# Designing a minibinder for rat von Ebner gland protein 2

Von Ebner gland protein 2 is a rat protein of the lipocalin family. The site considered here consists of β-strands, rich in aliphatic and aromatic side chains, and their adjoining loops.

Target sequence: QAFPTTEENQDVSGTWYLKAAAWDKEIPDKKFGSVSVTPMKIKTLEGGNLQVKFTVLISGRCQEMSTVLEKTDEPGKYTAYSGKQVVYSIPSAVEDHYIFYYEGKIHRHHFQIAKLVGRNPEINQEALEDFQNAVRAGGLNPDNIFIPKQSETCPLGSN

Starting binder, 87 residues: SKKRKAKILVAFILEILSEVLSKENYEKIKRILEEGAENGFTTFEILETLIKQLDEIKERGDKKQYEDAMFLITFRVLVLPPQMGSN

Here is the predicted structure of the unmutated complex.
């Protein structure tokens, strides 16, 4: 139920805000539909791998975390965790937005998640509609879409 | 360092789990994950160990705790990008 990309070597570098997400299961409690998120920065590395950085709050301190998505020979398709997770980057029909589709397995837990991201912190209703359509087309339930709350508590460093 | 990354990941996981697990389940997982990080587990091994422990919570009949924890861990820790920070 993946969303394969149709474009070669997309440029997803820069700062992205999470706008909406959908999980392949029901959200177990409505209170989780407003979880706080922080923006992330993506840097395209030499060779096409992606470095993803973000900041989390741990015991009152902001900690920067990072990971690397390994490019495959399929445009817009990446892997993480030695191939245990596959990530697709799919341009939205709306400018300055992307859909990231994740599928993976760790131990016996299988998961599929779609995320709509945008360059600006403000919500774009047309992008949400595009995302709902993509969620449906990808086999996820659009009724399981949730809109996280943006947080600026731990911004990534300057620039 | 790899050990520092594992310890940071464990601390982040525990912040999340404290919101949804009983004290008994939380303290068991805390002990196991902190021991793993101290003993040199990679971040992936930490995540595998965590998922196994959540499965045990499910098997003991604590279904709500399992579902809440699994959602939060999957969304905030396992998924890349934009929200996941472990490697």
């Amino acid at each position: 139920q993946a969303f394969p990309t149709t474009e070669e070597n997309q440029d997803v570098s820069g700062t992205w805000y999470l706008k909406a997400a959908a999980w392949d299961k029901e959200i177990p409690d409505k209170k989780f539909g407003s979880v706080s998120v922080t923006p992330m920065k993506i840097k395209t590395l030499e060779g096409g791998n992606l470095q993803v950085k973000f900041t989390v709050l741990i015991s009152g301190r902001c900690q920067e975390m990072s990971t690397v998505l390994e490019k495959t020979d399929e445009p817009g398709k990446y892997t993480a965790y030695s191939g245990k997770q596959v990530v697709y980057s799919i341009p939205s029909a709306v400018e300055d937005h992307y859909i990231f589709y994740y599928e993976g397995k760790i131990h016996r837990h299988h998961f599929q998640i779609a995320k709509l991201v945008g360059r600006n912190p403000e919500i774009n209703q047309e992008a949400l509609e595009d995302f709902q359509n993509a969620v449906r087309a990808g086999g996820l339930n659009p009724d399981n879409i949730f809109i996280p709350k943006q947080s600026e508590t731990c911004p990534l460093g300057s620039n | 360092s790899k050990k520092r990354k594992a310890k940071i990941l464990v601390a982040f996981i525990l912040e999340i789990l404290s919101e949804v697990l009983s004290k008994e389940n939380y303290e068991k997982i805390k002990r196991i994950l902190e021991e793993g990080a101290e003993n040199g587990f990679t971040t992936f091994e930490i995540l595998e160990t965590l998922i196994k422990q959540l499965d045990e919570i499910k098997e003991r009949g604590d279904k709500k705790q399992y579902e809440d924890a699994m959602f939060l861990i999957t969304f905030r820790v396992l998924v890349l990008p934009p929200q996941m920070g472990s490697n």

All structures and changes in binding described here are computed predictions, not experimental observations. Each round makes replacements in the reference, the best design so far, and is compared with it. Residues belong to the binder unless marked as the target's.

## Round 1

Q: What happens with leucine in place of Asp55 (helix 3) and tryptophan in place of Leu78 (helix 4)?

A: Predicted affinity decreases. Position 55 only grazes target His107 either way. Trp78 reaches target Tyr81 but loses leucine's contact with target Phe111 and backbone hydrogen bond to target Gln85, so the larger ring may fit poorly.

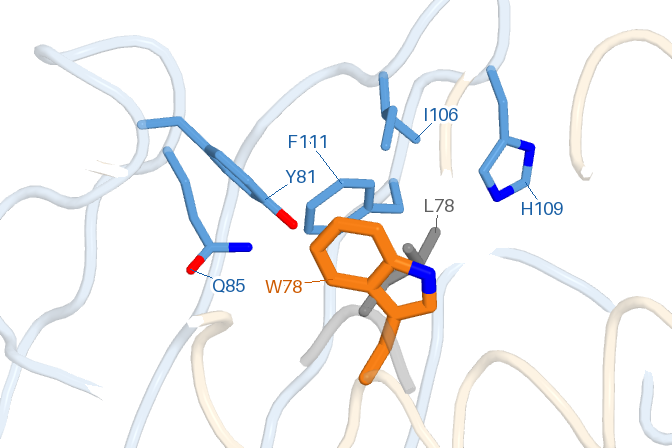
Tryptophan (orange) in place of Leu78 (gray) is shown with target Tyr81, Gln85 and Phe111 (blue). Here and below, any dashes link polar atoms that lie close in one sampled model; the discussion ignores those that don't recur across predictions.

## Round 2

Q: What about histidine in place of both Leu47 (helix 3) and Phe75 (helix 4)?

A: The pair decreases predicted affinity. His47 keeps leucine's partners, while His75 trades target Leu18 and Ala21 for target Trp23 and Ile113. Polar rings probably suit these largely hydrophobic surroundings less well.

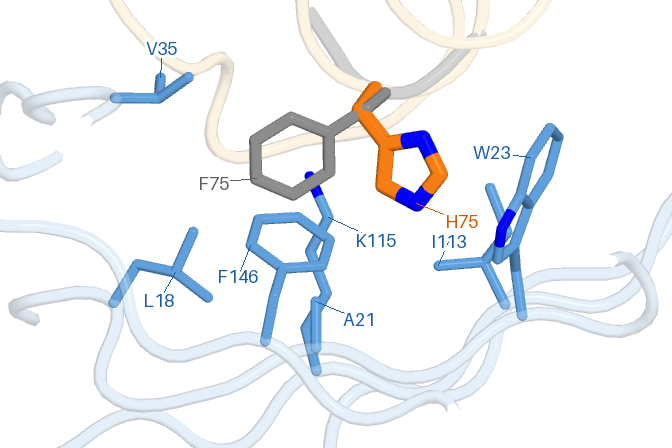
Histidine replaces Phe75 near target Leu18, Trp23 and Phe146.

## Round 3

Q: What follows from lysine in place of Glu19 (helix 1) and methionine in place of Thr74 (helix 4)?

A: Predicted affinity increases, and both replacements enter the reference. Position 19 makes no lasting contact. Met74 gives up threonine's hydrogen bond to target His109 but lies against target Trp23 as well as Phe111, plausibly burying more nonpolar surface. The binder also shifts, letting Lys5 hydrogen-bond to target Ser66.

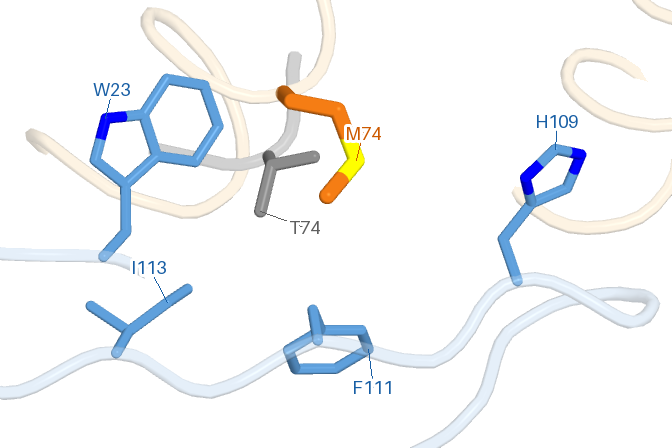
Methionine replaces Thr74 near target Trp23, His109 and Phe111.

## Round 4

Q: How does the binder fare with valine in place of Phe44 (helix 3) and serine in place of Gln83 (C-terminal loop)?

A: Its predicted affinity decreases. Val44 still meets target Tyr81 and Lys84, though with a smaller side chain. The short Ser83 loses glutamine's hydrogen bond to target Gln85, and the binder moves, breaking Lys5's bonds to target Ser66.

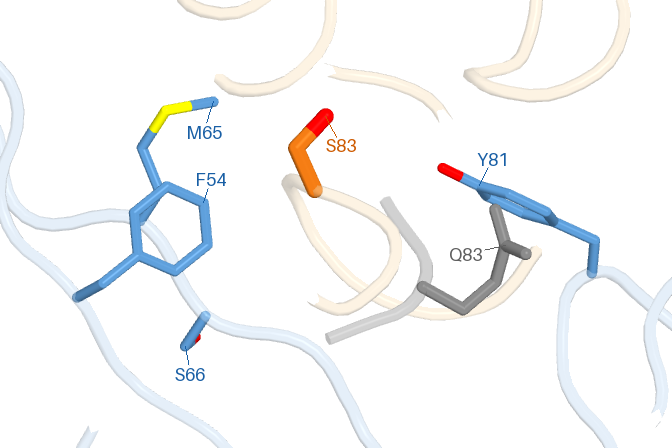
Serine replaces Gln83 near target Phe54 and Ser66, with the old binder overlaid on the new pose.

## Round 5

Q: What comes of alanine in place of Arg4 and aspartate in place of Phe12, both in helix 1?

A: Predicted affinity decreases sharply. Arg4's hydrogen bond to the backbone of target Glu64 disappears, and the binder shifts. Asp12 still touches target Ile58, but a charge against that hydrophobic side chain is probably costly.

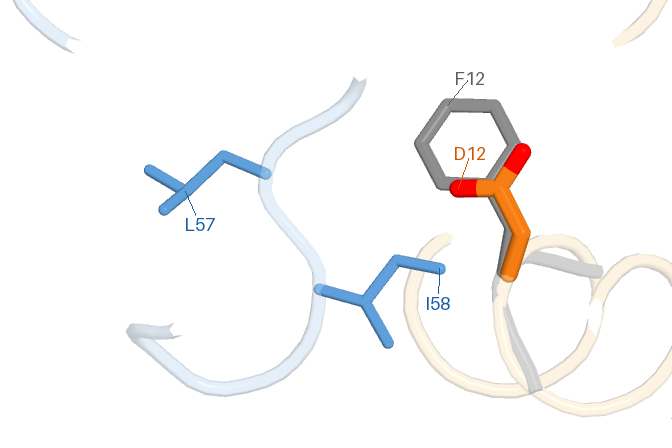
Aspartate replaces Phe12 near target Leu57 and Ile58.

## Round 6

Q: And asparagine in place of Arg4, with threonine in place of Phe44?

A: There is a large decrease in predicted affinity. The bond to target Glu64 is again lost as the binder moves. Thr44 scarcely reaches target Tyr81 and leaves target Lys84, both of which the phenyl ring contacted. Either loss could matter.

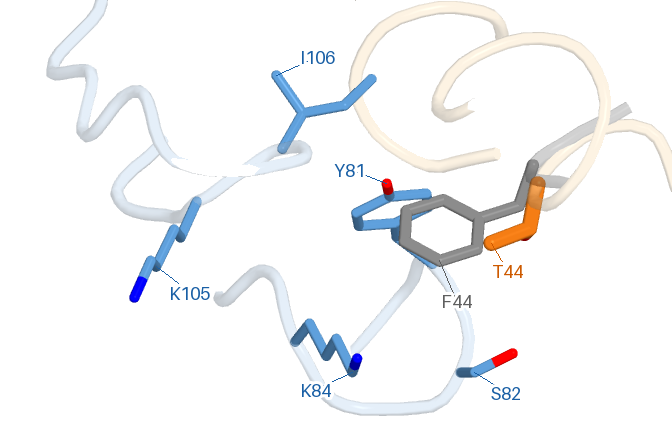
Threonine replaces Phe44 near target Tyr81 and Lys84.

## Round 7

Q: What do proline in place of Gln83 and aspartate in place of Ser86 do in the C-terminal loop?

A: They increase predicted affinity and are carried forward. Pro83 exchanges the bond to target Gln85 for packing against target Ala80, Tyr81 and Tyr102, while Asp86 has no stable partner. Proline may suit the aromatic rings and stiffen the loop.

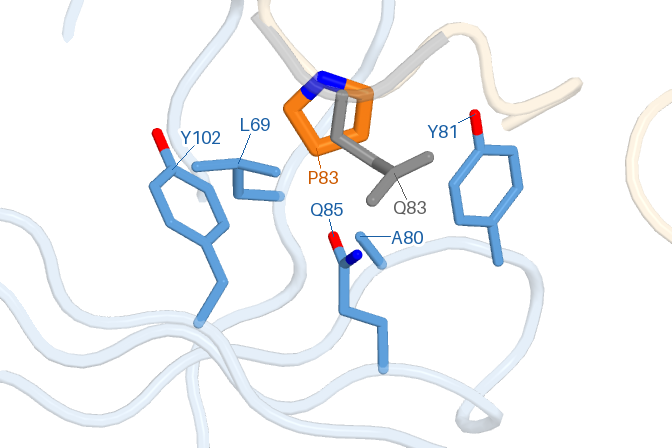
Proline replaces Gln83 near target Ala80, Tyr81 and Tyr102.

## Round 8

Q: What about valine in place of Ile8 (helix 1) and glycine in place of Lys52 (helix 3)?

A: Predicted affinity holds about level, and the reference stays. Val8 retains target Gln63 and Met65. Gly52 nearly loses target His107, whose backbone gains a possibly compensating hydrogen bond from Glu48.

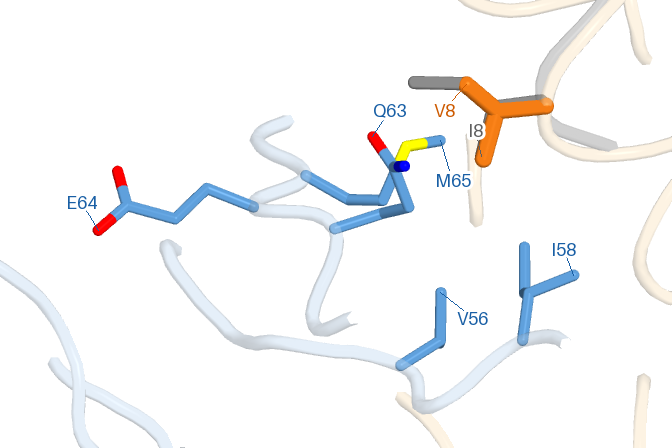
Valine replaces Ile8 near target Gln63 and Met65.

## Round 9

Q: What happens with arginine in place of Phe71 and valine in place of Met74, both in helix 4?

A: An increase in predicted affinity makes this the new reference. Phe71 touched target Trp23, Ile27, Pro28 and Phe32; Arg71 lies against target Pro28 and Glu26, whose opposite charge may help. Val74 swaps target Trp23 for target Lys25 and Phe111. The two contributions cannot be separated.

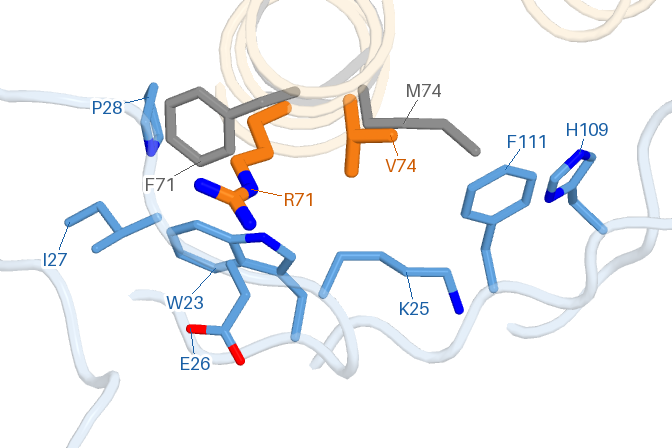
Arginine replaces Phe71 and valine replaces Met74 near target Lys25, Glu26, Pro28 and Phe111.

## Round 10

Q: How do serine in place of Glu15 (helix 1) and tryptophan in place of Leu72 (helix 4) compare?

A: Predicted affinity barely changes, so neither is kept. Ser15 loses target Ile58 and Ser59, suggesting that these glutamate contacts are dispensable. Trp72, despite its bulk, meets the same target Pro28 and Phe32 as leucine.

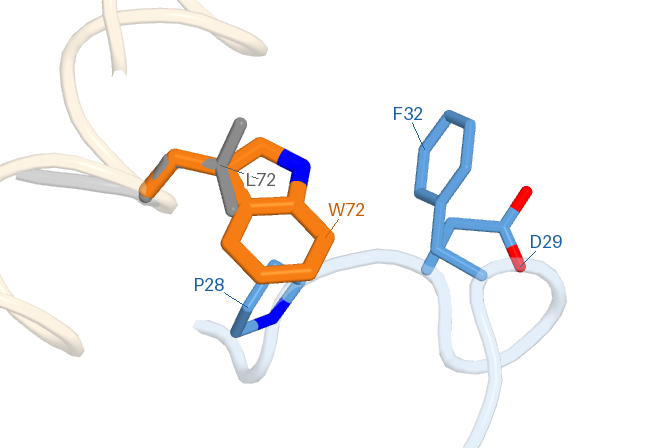
Tryptophan replaces Leu72 near target Pro28 and Phe32.

## Round 11

Q: What follows from serine in place of Asp68 and aspartate in place of Leu78, both in helix 4?

A: Predicted affinity decreases greatly. Ser68 largely withdraws from target Phe32. Asp78 leaves target Ile106 and Phe111 for target Ile113 and a backbone hydrogen bond to target Lys115. As with tryptophan, losing leucine's fit may hurt, here compounded by charge.

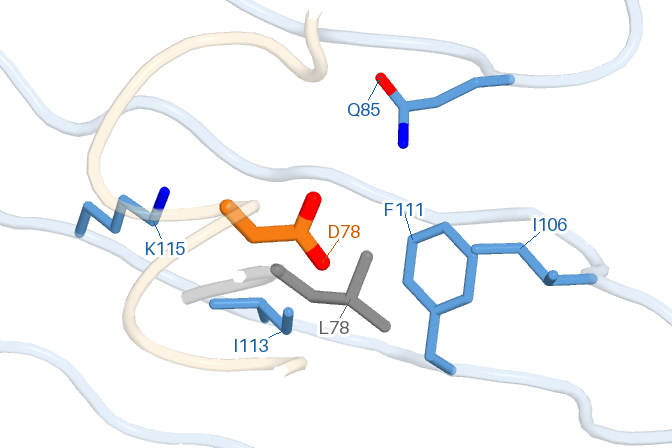
Aspartate replaces Leu78 near target Ile106, Phe111 and Lys115.

## Round 12

Q: What about glycine in place of Ala11 (helix 1) and proline in place of Glu48 (helix 3)?

A: Together they decrease predicted affinity. Gly11 lacks the methyl group that rested on target Ile58, while Pro48 still touches target Ile106. Both residues tend to destabilize helices, which may contribute.

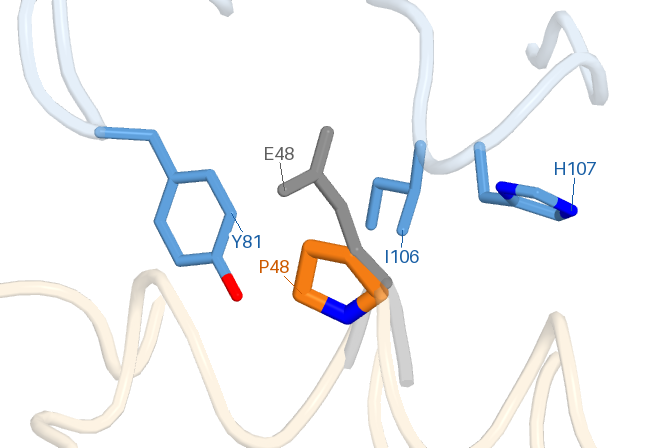
Proline replaces Glu48 near target Ile106 and His107.

## Round 13

Q: And aspartate in place of Glu15, with alanine in place of Ile51 (helix 3)?

A: Predicted affinity is similar, and the reference stands. Asp15 leaves target Ile58 but adds a hydrogen bond to target Ser59. Ala51 loses target Ile106 and His109, perhaps offset by new bonds from Glu48 and Asp55 to target His107.

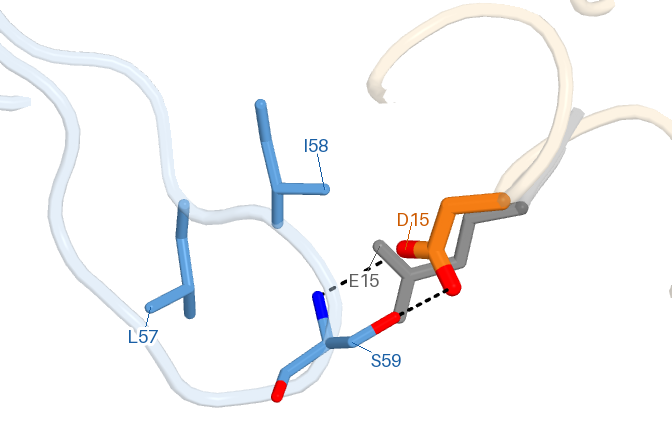
Aspartate replaces Glu15 near target Ile58 and Ser59.

## Round 14

Q: What comes of phenylalanine in place of Ile51 and glutamate in place of Lys52?

A: The pair leaves predicted affinity about unchanged and is set aside. Phe51 keeps target Ile106 and His109, and position 52 touches target His107 with either charge, suggesting a tolerant patch.

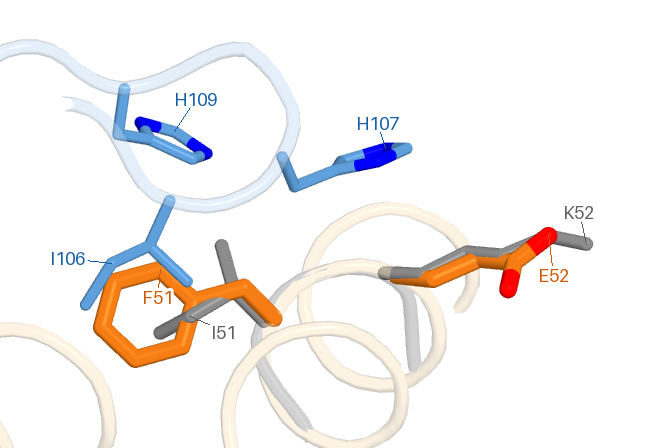
Phenylalanine replaces Ile51 and glutamate replaces Lys52 near target Ile106, His107 and His109.

## Round 15

Q: What do phenylalanine in place of Pro82 and serine in place of Gly85 do in the C-terminal loop?

A: A decrease in predicted affinity results. Phe82 keeps target Met40, Val52 and Phe54 and adds target Leu69 and Phe100; Ser85 preserves the backbone bond to target Thr67. These contacts do not explain the decrease, though Lys5, Glu48 and Arg76 lose contacts elsewhere.

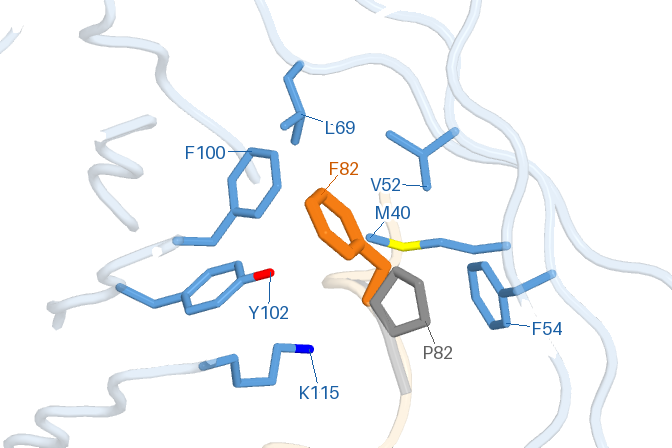
Phenylalanine replaces Pro82 near target Met40, Phe54 and Phe100.

## Round 16

Q: How does glutamate in place of Lys19 fare alongside phenylalanine in place of Ile51?

A: Predicted affinity roughly matches that of the reference, which remains. Position 19 only brushes target Phe32 with either charge. Phe51 trades target His107 for target Phe111 without evident benefit.

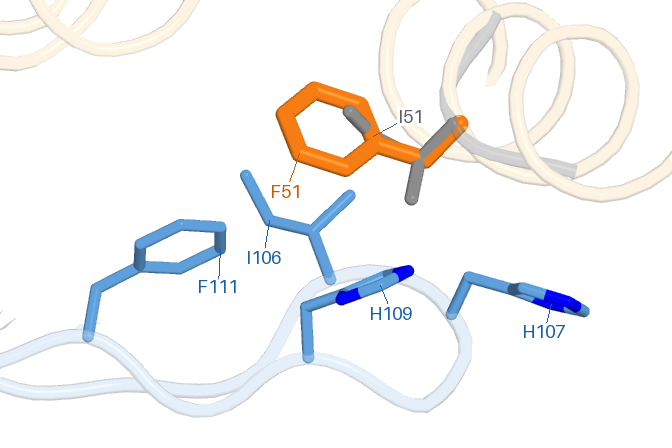
Phenylalanine replaces Ile51 near target Ile106, His109 and Phe111.

## Round 17

Q: What about glutamine in place of Lys5 (helix 1) and aspartate in place of Gly85?

A: Little happens to predicted affinity, and neither is adopted. Gln5 reproduces lysine's contacts with target Met65 and the backbone of target Ser66, so the charge seems unnecessary. Asp85 adds a bond to the backbone of target Tyr81, while Arg76 loses its bonds to target Phe32 and Gly33.

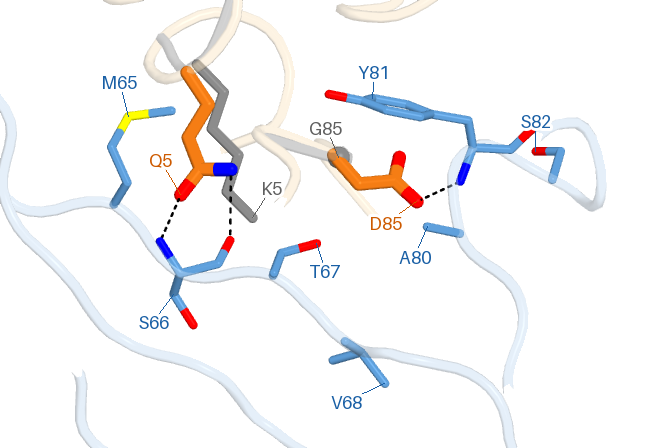
Glutamine replaces Lys5 and aspartate replaces Gly85 near target Met65, Ser66 and Tyr81.

## Round 18

Q: What happens with isoleucine in place of Lys19 and tyrosine in place of Val79 (helix 4)?

A: Predicted affinity decreases steeply. Ile19 settles against target Phe32. Tyr79 keeps target Trp23 but leaves target Ile113 for target Leu18, Val35 and Val37. Its large, polar-tipped ring may crowd a space that suits valine.

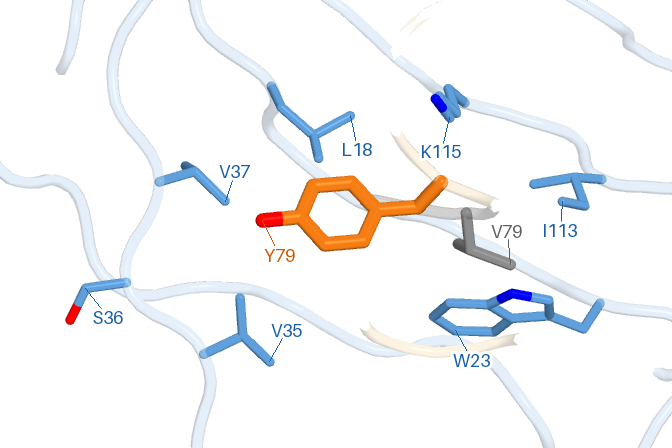
Tyrosine replaces Val79 near target Leu18, Trp23 and Ile113.

## The best design

The design from round 9 is best overall, with predicted affinity far above the start. It carries Lys19, Arg71, Val74, Pro83 and Asp86.

Final sequence: SKKRKAKILVAFILEILSKVLSKENYEKIKRILEEGAENGFTTFEILETLIKQLDEIKERGDKKQYEDAMRLIVFRVLVLPPPMGDN

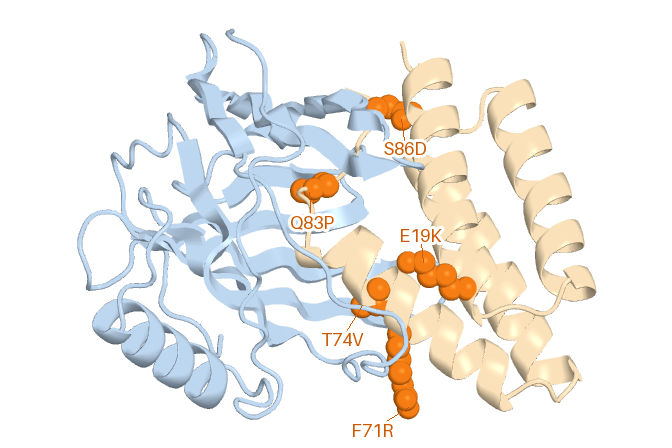
The final complex shows the target in pale blue and the binder in pale orange, with changed side chains as orange spheres.

## What this target wants

Replacements come in pairs, so preferences at single positions are inferences. In helix 4, the predictions favor hydrophobic side chains of suitable size: aromatic Phe75 and compact Val79 against target Trp23, with Val74 and Leu78 against target Phe111. Alongside Val74, they favor Arg71 near target Glu26.

Elsewhere they favor Phe12 on target Ile58, Phe44 and Leu47 on target Tyr81, a long hydrogen-bond donor at position 4, and prolines at 82 and 83 against the target's aromatic rings. Positions 15, 19, 51 and 52 appear tolerant.

The predictions argue against polar or charged residues on the hydrophobic patches, a smaller side chain at 44, bulky rings at 78, 79 or 82, and helix breakers at 11 and 48.